# Tuning a minibinder against a 2Fe-2S ferredoxin-type protein

The surface this binder covers is a patch of helix and loop on a 2Fe-2S ferredoxin-type domain-containing protein from Alphaproteobacteria. It mixes nonpolar side chains with a glutamine, acidic residues and a stretch of small residues. The binder is a helical minibinder of 89 residues.

Target sequence: MGVDQDQSMELQKLADVKLIITDRAGEVRNVTAQSGDVLMQVLREHVDLTLGTCGGAISCGTCLVTLSPQWLASLPAASDDEAEMLEALDAGAFSRLSCQLAVDAAADGMEATIAPEE

Starting binder sequence: SEYEREIRRIQGMIRRAEERRERDKRLLKEAIEEYKRVKRTSGSSRERRRAKRRVITKERNVREDKIYLEWLQQLLRETIAEAERAARQ

Predicted complex (target, then binder):
Amino acid sequence: MGVDQDQSMELQKLADVKLIITDRAGEVRNVTAQSGDVLMQVLREHVDLTLGTCGGAISCGTCLVTLSPQWLASLPAASDDEAEMLEALDAGAFSRLSCQLAVDAAADGMEATIAPEE
Amino acid sequence: SEYEREIRRIQGMIRRAEERRERDKRLLKEAIEEYKRVKRTSGSSRERRRAKRRVITKERNVREDKIYLEWLQQLLRETIAEAERAARQ
């Protein structure tokens, strides 16, 4: 057990967060994000440029994603505004708005699915 | 303790998941009644398809509510077990 090994693991977690994304066509993509990135922006950049039509103002559902339960349980509860929008979208229990989520170490290796249009 | 705080956090999530499930069961019942109404009143094919899709979506939501609730209950059991092990040390 060396200090270099512990420090290397810590730096990797802070610098890179690896995500497994299923896009609207059902294609699985491996995406690398940085800790602190907004999930919607990561998905726009690497997977689907049409996400986030409202720019994160919580007025449309284009950034809707479904998350693994492990990832979902690690996140803070949705704000009242996000919860209201999720309700309006008839979103299921595993759904969040990616514009409201920061990627962090807890997200490393986690799976998300971009919700279909409509 | 930190374990007590975490246990309370998970219990809060469980309570909210239970409330969500009860709400979604009511919404499912309502969607089913609306679909029956549309079929009786000779609604257009588009209206019938839309009403049927709402039932299917609400059924999915109720199933997901159950799955997440069960996952949270397991998480709670595991957290309590960890707290008990820590207390014996």
């Amino acid at each position: 057990m060396g200090v270099d090994q512990d420090q290397s693991m810590e730096l990797q977690k802070l610098a890179d967060v690896k995500l497994i994304i299923t896009d609207r066509a059902g294609e699985v993509r491996n995406v690398t994000a940085q800790s602190g990135d907004v999930l919607m922006q990561v998905l726009r950049e690497h997977v689907d440029l049409t996400l986030g039509t409202c720019g994160g103002a919580i007025s449309c559902g284009t950034c809707l994603v479904t998350l693994s339960p492990q990832w979902l349980a690690s996140l803070p509860a949705a704000s009242d505004d996000e919860a209201e929008m999720l309700e309006a979208l008839d979103a299921g229990a595993f759904s969040r708005l990616s514009c409201q989520l920061a990627v962090d170490a807890a997200a490393d290796g986690m799976e998300a699915t971009i919700a279909p249009e409509e | 303790s930190e374990y007590e705080r975490e246990i309370r956090r998970i219990q809060g999530m469980i309570r909210r998941a239970e409330e969500r499930r009860e709400r979604d069961k009511r919404l499912l019942k309502e969607a089913i009644e609306e679909y029956k109404r549309v079929k009786r009143t000779s609604g257009s094919s588009r209206e019938r398809r839309r009403a049927k899709r709402r039932v299917i979506t609400k059924e999915r939501n109720v199933r997901e509510d159950k799955i997440y609730l069960e996952w949270l209950q397991q998480l709670l059991r595991e957290t309590i077990a960890e707290a008990e092990r820590a207390a014996r040390q």

On the target, P69, Q70, L72, A73 and E87 lie in helices, while D90, A91, G92, A93 and F94 lie in a loop. All structures and binding effects described here are computed estimates, which only experiments could confirm. Each trial makes a mutation in the parent, meaning the best design so far, and is judged against that parent.

## Trial 1: R50M

What happens when methionine replaces R50 in the binder's second helix, given that the starting design has no reliable placement from which to read contacts?

The mutation is predicted to be very helpful, and it becomes part of the parent. M50 makes no consistent contact with the target, so the interface does not explain the gain. Removing a positive charge from an arginine-rich stretch may ease repulsion within the binder.

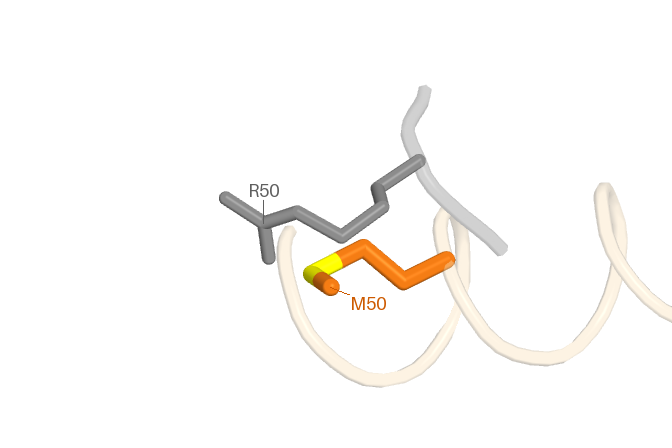
R50M is shown with the old side chain in gray and the new in orange, with no target residue (blue in the close-ups) near enough to draw. These views use one predicted model apiece and draw its polar contacts as dashes; the text counts only contacts that most of the models share.

## Trial 2: W71R

W71, in the binder's second helix, rests against target P69, Q70 and A73. How does arginine fare there?

It is predicted to be very harmful, and the parent keeps W71. The variant cannot be placed reliably on the target. A flexible, charged side chain is probably a poor substitute for a broad ring lying over proline and alanine.

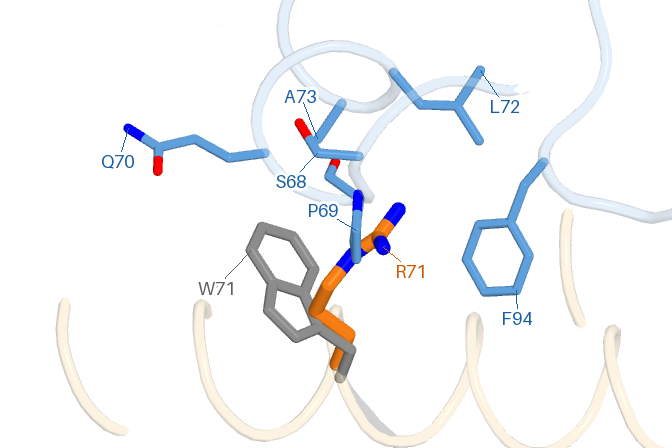
W71R is overlaid on the parent's pose beside target residues including P69, Q70 and A73.

## Trial 3: R60Y

What does tyrosine do in place of R60, a second-helix binder residue that hydrogen-bonds to the backbone of target D90?

The predicted effect is very harmful, so R60 stays. No dependable binding arrangement emerges. Tyrosine's rigid ring probably cannot bring a hydrogen-bond donor to the spot that arginine reaches.

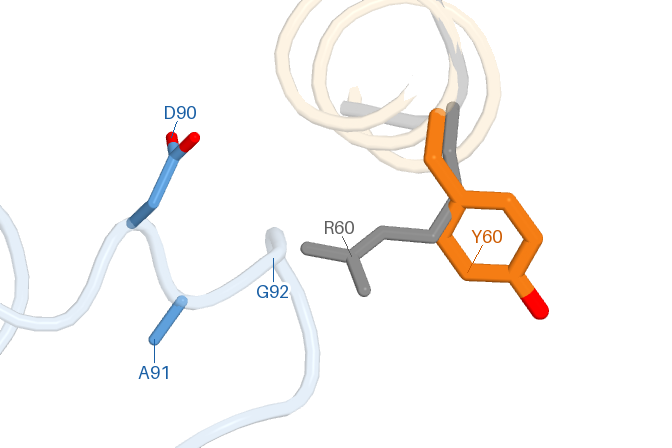
R60Y is laid onto the parent's pose near target D90, A91 and G92.

## Trial 4: K52E

K52, in the binder's second helix, has no lasting contact with the target. What follows from reversing its charge with glutamate?

This reversal is predicted to be helpful, and the parent now carries R50M+K52E. E52 has no regular partner on the target either, which leaves the gain unexplained by contacts. A negative charge among the binder's nearby arginines could stabilize the helix.

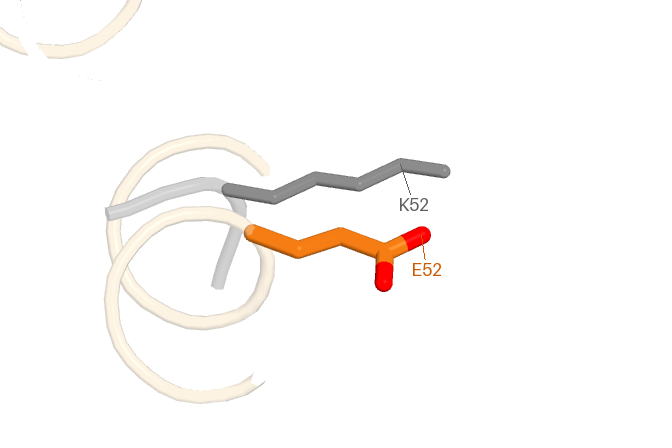
K52E is shown with no target residue close enough to draw.

## Trial 5: W71F

What if phenylalanine takes over from binder W71, which lies against target P69, Q70 and A73?

The swap is predicted to be harmless but brings no clear gain, so it is not kept. F71 still meets target P69 and Q70, though it loses A73. A smaller aromatic ring apparently covers enough of this surface.

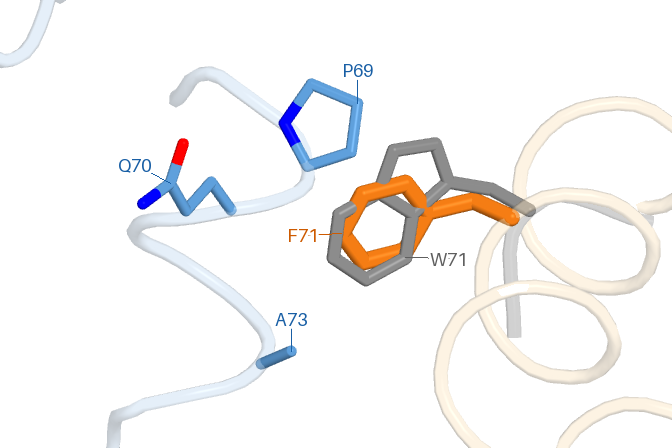
W71F appears beside target P69, Q70 and A73.

## Trial 6: W71T

How does threonine compare with the binder's W71 over target P69, Q70 and A73?

Threonine is predicted to be very harmful and is dropped. The binder no longer has a well-defined position on the target. This short side chain likely leaves the patch uncovered, and its branching near the backbone may also suit the helix poorly.

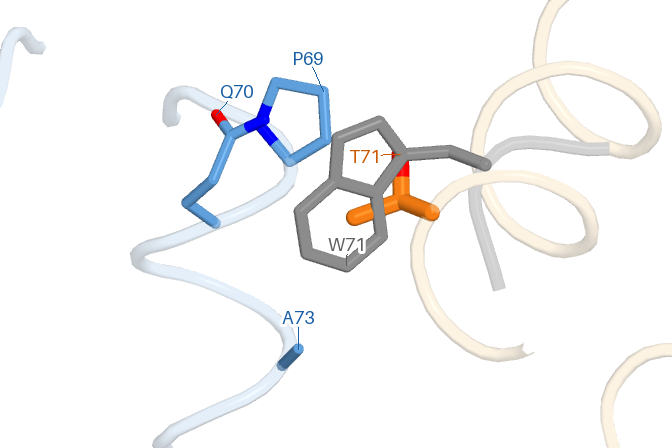
W71T is shown with target P69, Q70 and A73.

## Trial 7: Y68F

Y68, in the binder's second helix, nestles against target P69, L72 and F94. What comes of removing its hydroxyl by mutation to phenylalanine?

The loss is predicted to be harmless, and with the two designs about level, Y68 remains. F68 touches the same target residues. They are all nonpolar, which suggests that hydrophobic contact matters here more than the hydroxyl.

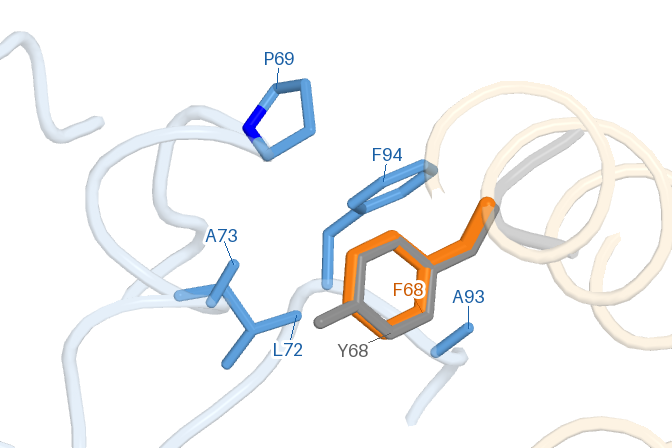
Y68F sits among target P69, L72, A73, A93 and F94.

## Trial 8: N61Y

The binder's N61, on the second helix, hydrogen-bonds to both the backbone and the side chain of target D90. What is the effect of tyrosine here?

It is predicted to be very harmful, and N61 is retained. The variant finds no convincing placement. Asparagine's compact amide seems well matched to D90, and a bulky ring is unlikely to reproduce that bonding geometry.

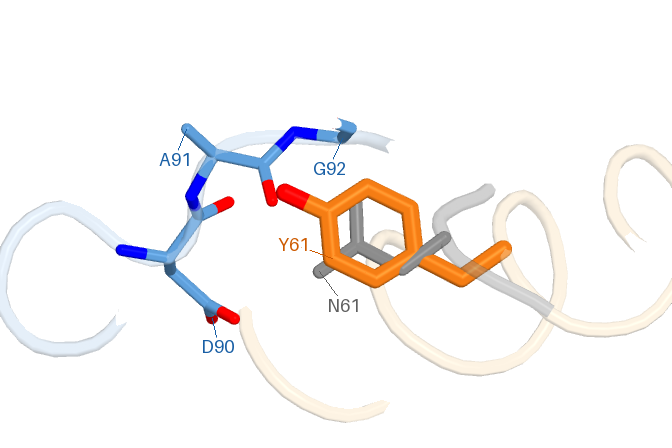
N61Y is overlaid on the parent's pose next to target D90, A91 and G92.

## Trial 9: D65M

What happens when methionine replaces D65, which only grazes target A93 from the binder's second helix?

The mutation is predicted to be harmful and is not carried forward. M65 makes fuller contact with target A93, so the contacts alone do not account for the setback. A long nonpolar side chain may be ill suited to what looks like the rim of the interface.

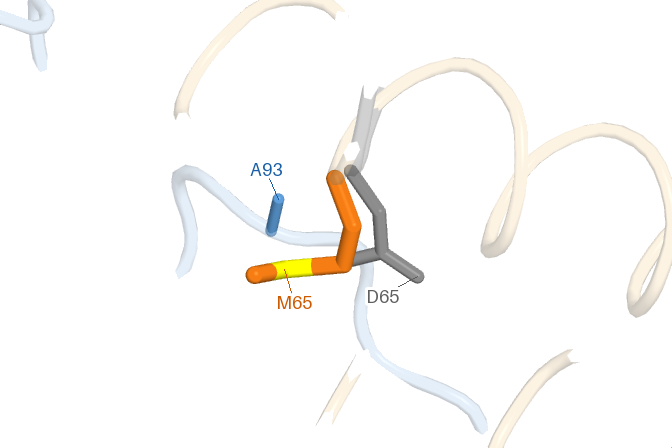
D65M is shown beside target A93.

## Trial 10: R9L

R9, in the binder's first helix, hydrogen-bonds to the backbone of target A73. How does the design respond to leucine?

Leucine is predicted to be very harmful, leaving the parent as it is. L9 has no persistent target contact, and binder M13 also loses its contact with target A73. Leucine's side chain cannot form the hydrogen bond, which may be what holds this part of the helix against the target.

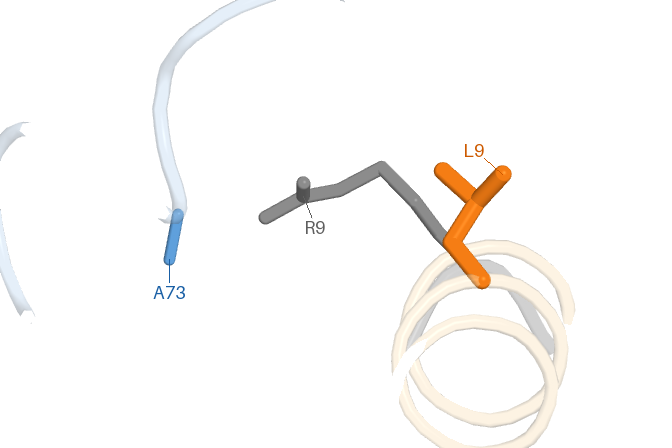
R9L appears with target A73.

## Trial 11: Y68K

What does lysine do in place of binder Y68, whose ring meets target P69, L72 and F94?

A very harmful effect is predicted, and the parent keeps its tyrosine. The binder's position becomes too uncertain to assign contacts. The likely cause is the cost of burying a charge among nonpolar side chains that offer it no partner.

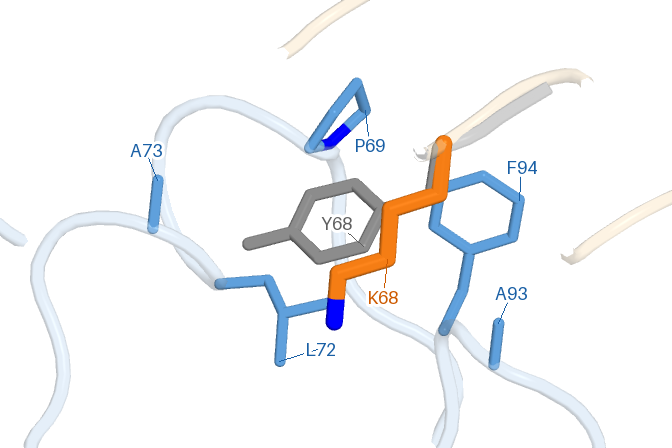
Y68K is laid onto the parent's pose among target P69, L72, A73, A93 and F94.

## Trial 12: K58E

K58, in the binder's second helix, lies against target D90 and forms a salt bridge with it. What follows from a switch to glutamate?

The switch is predicted to be very harmful and is discarded. No reliable complex is modelled. Glutamate would put a negative charge beside the target's aspartate, presumably turning attraction into repulsion.

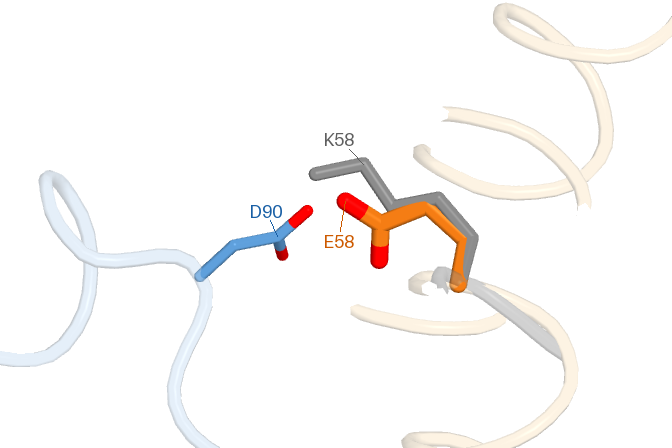
K58E is overlaid on the parent's pose beside target D90.

## Trial 13: W71Q

How does glutamine fare where binder W71 covers target P69, Q70 and A73?

It is predicted to be very harmful, so tryptophan stays. As with arginine and threonine, the binder lacks a settled position. Only phenylalanine has stood in for W71 without loss, which points to a need for a broad, hydrophobic face.

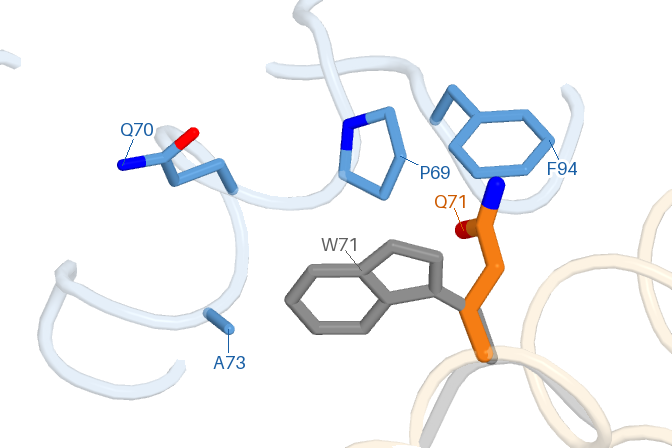
W71Q is placed on the parent's pose near target P69, Q70, A73 and F94.

## Trial 14: Y35E

Y35, in the binder's first helix, makes no sustained contact with the target. What does glutamate change?

The mutation is predicted to be helpful, and it joins R50M+K52E in the parent. E35 also lacks a regular target partner, so contacts give no explanation. It might pair with positive binder residues such as K39, a helical turn away, and steady the fold.

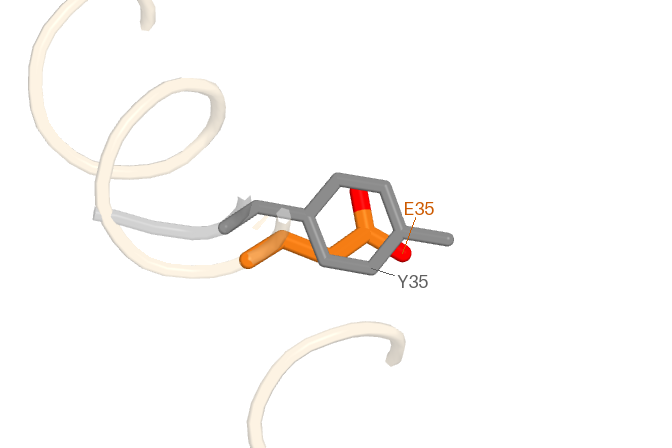
Y35E is shown with no target residue near enough to appear.

## Trial 15: R9Y

What if tyrosine replaces binder R9, the hydrogen-bond partner of the target's A73 backbone?

Tyrosine is predicted to be harmful, and R9 is kept. Y9 only brushes target A73 and L75, and the hydrogen bond is gone. Those light contacts may explain why it costs less than leucine, but both results suggest that arginine's reach and bonding matter.

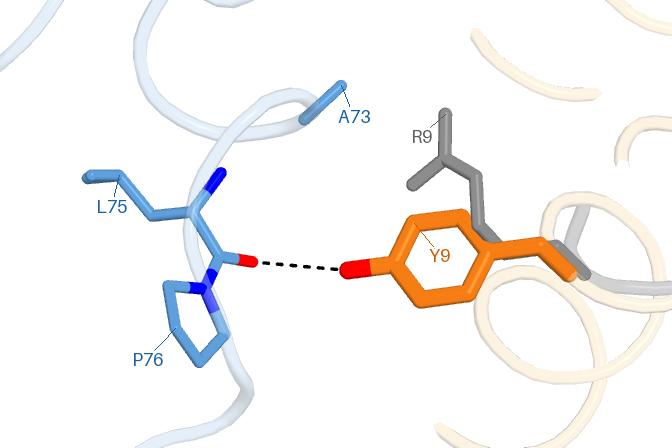
R9Y appears near target A73, L75 and P76.

## Trial 16: D65T

Binder D65 makes glancing contact with target A93. How does threonine compare?

This exchange is predicted to be harmless, with no clear advantage, and it is not adopted. T65 touches target A93 just as lightly. Taken with the methionine result, this suggests that the negative charge is dispensable and that a short, polar side chain suits the position.

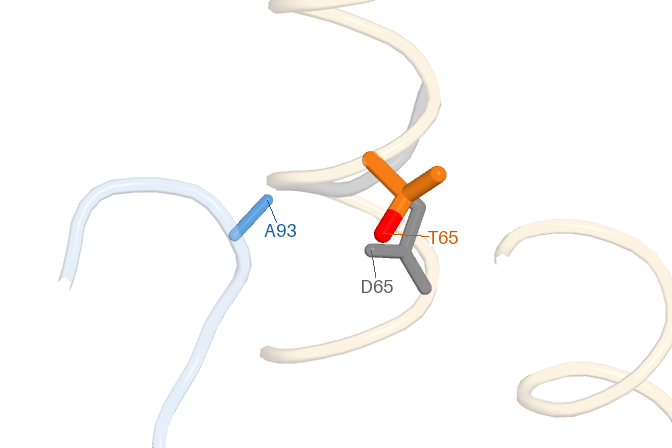
D65T is shown next to target A93.

## Trial 17: Y68L

What happens when leucine replaces binder Y68 against target P69, L72 and F94?

Leucine is predicted to be harmless, about matching the parent, which stays unchanged. L68 keeps target L72 and F94 and trades P69 for A93, while binder R23 gains contact with target E87. Since phenylalanine and leucine are tolerated and lysine is not, the position seems to need hydrophobic bulk, with or without a ring.

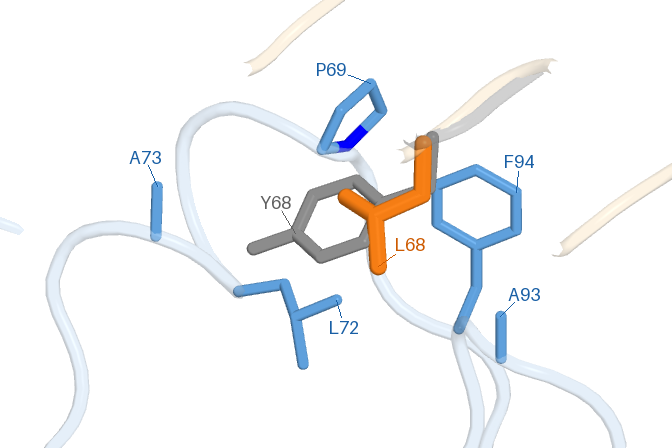
Y68L sits among target P69, L72, A73, A93 and F94.

## The resulting design: Y35E+R50M+K52E

Best binder sequence: SEYEREIRRIQGMIRRAEERRERDKRLLKEAIEEEKRVKRTSGSSRERRMAERRVITKERNVREDKIYLEWLQQLLRETIAEAERAARQ

Together, Y35E+R50M+K52E are predicted to be very helpful relative to the start, turning an uncertain placement into a confidently modelled interface. None of the mutated residues consistently touches the target. Each makes the binder's net charge less positive, so better charge balance is a plausible but untested common cause.

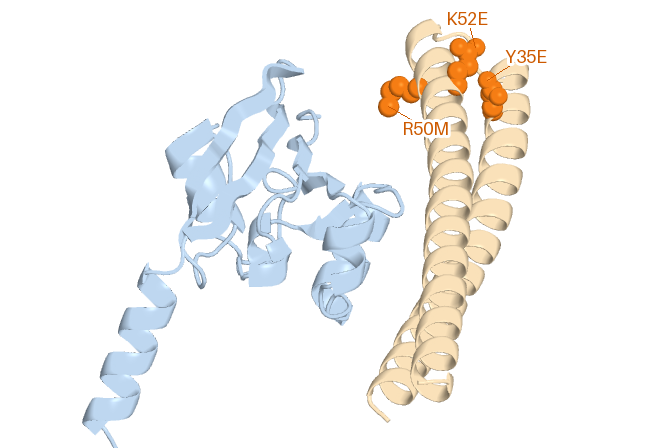
The whole final complex shows the target in pale blue and the binder in pale orange, with the side chains of Y35E+R50M+K52E as orange spheres.

## What does this target want from a binder?

The predictions favor hydrophobic cover for the surface around target P69, L72 and F94. Binder position 71 does best with an aromatic ring, either tryptophan or phenylalanine, while position 68 accepts tyrosine, phenylalanine or leucine. Arginine, threonine and glutamine at 71 are strongly disfavored, as is lysine at 68.

They also favor well-placed polar partners. Target D90 is held by a salt bridge from binder K58 and hydrogen bonds from binder R60 and N61, and the backbone of target A73 is held by binder R9. Charge reversal at 58, tyrosine at 60 or 61, and leucine or tyrosine at 9 are changes to avoid.

The rest of the modelled interface is untested by mutation. Binder M13, T57 and I67 rest against target A73, D90 and F94, respectively. Binder R20 hydrogen-bonds to the target backbone at A91 and G92 and touches A93, while binder E64 bonds to the backbone of target A93 and touches F94.

At binder position 65, the predictions prefer a short aspartate or threonine to methionine, despite methionine's fuller contact. Overall, they favor preserving the chemistry of the interface while reducing the binder's net positive charge at positions outside it.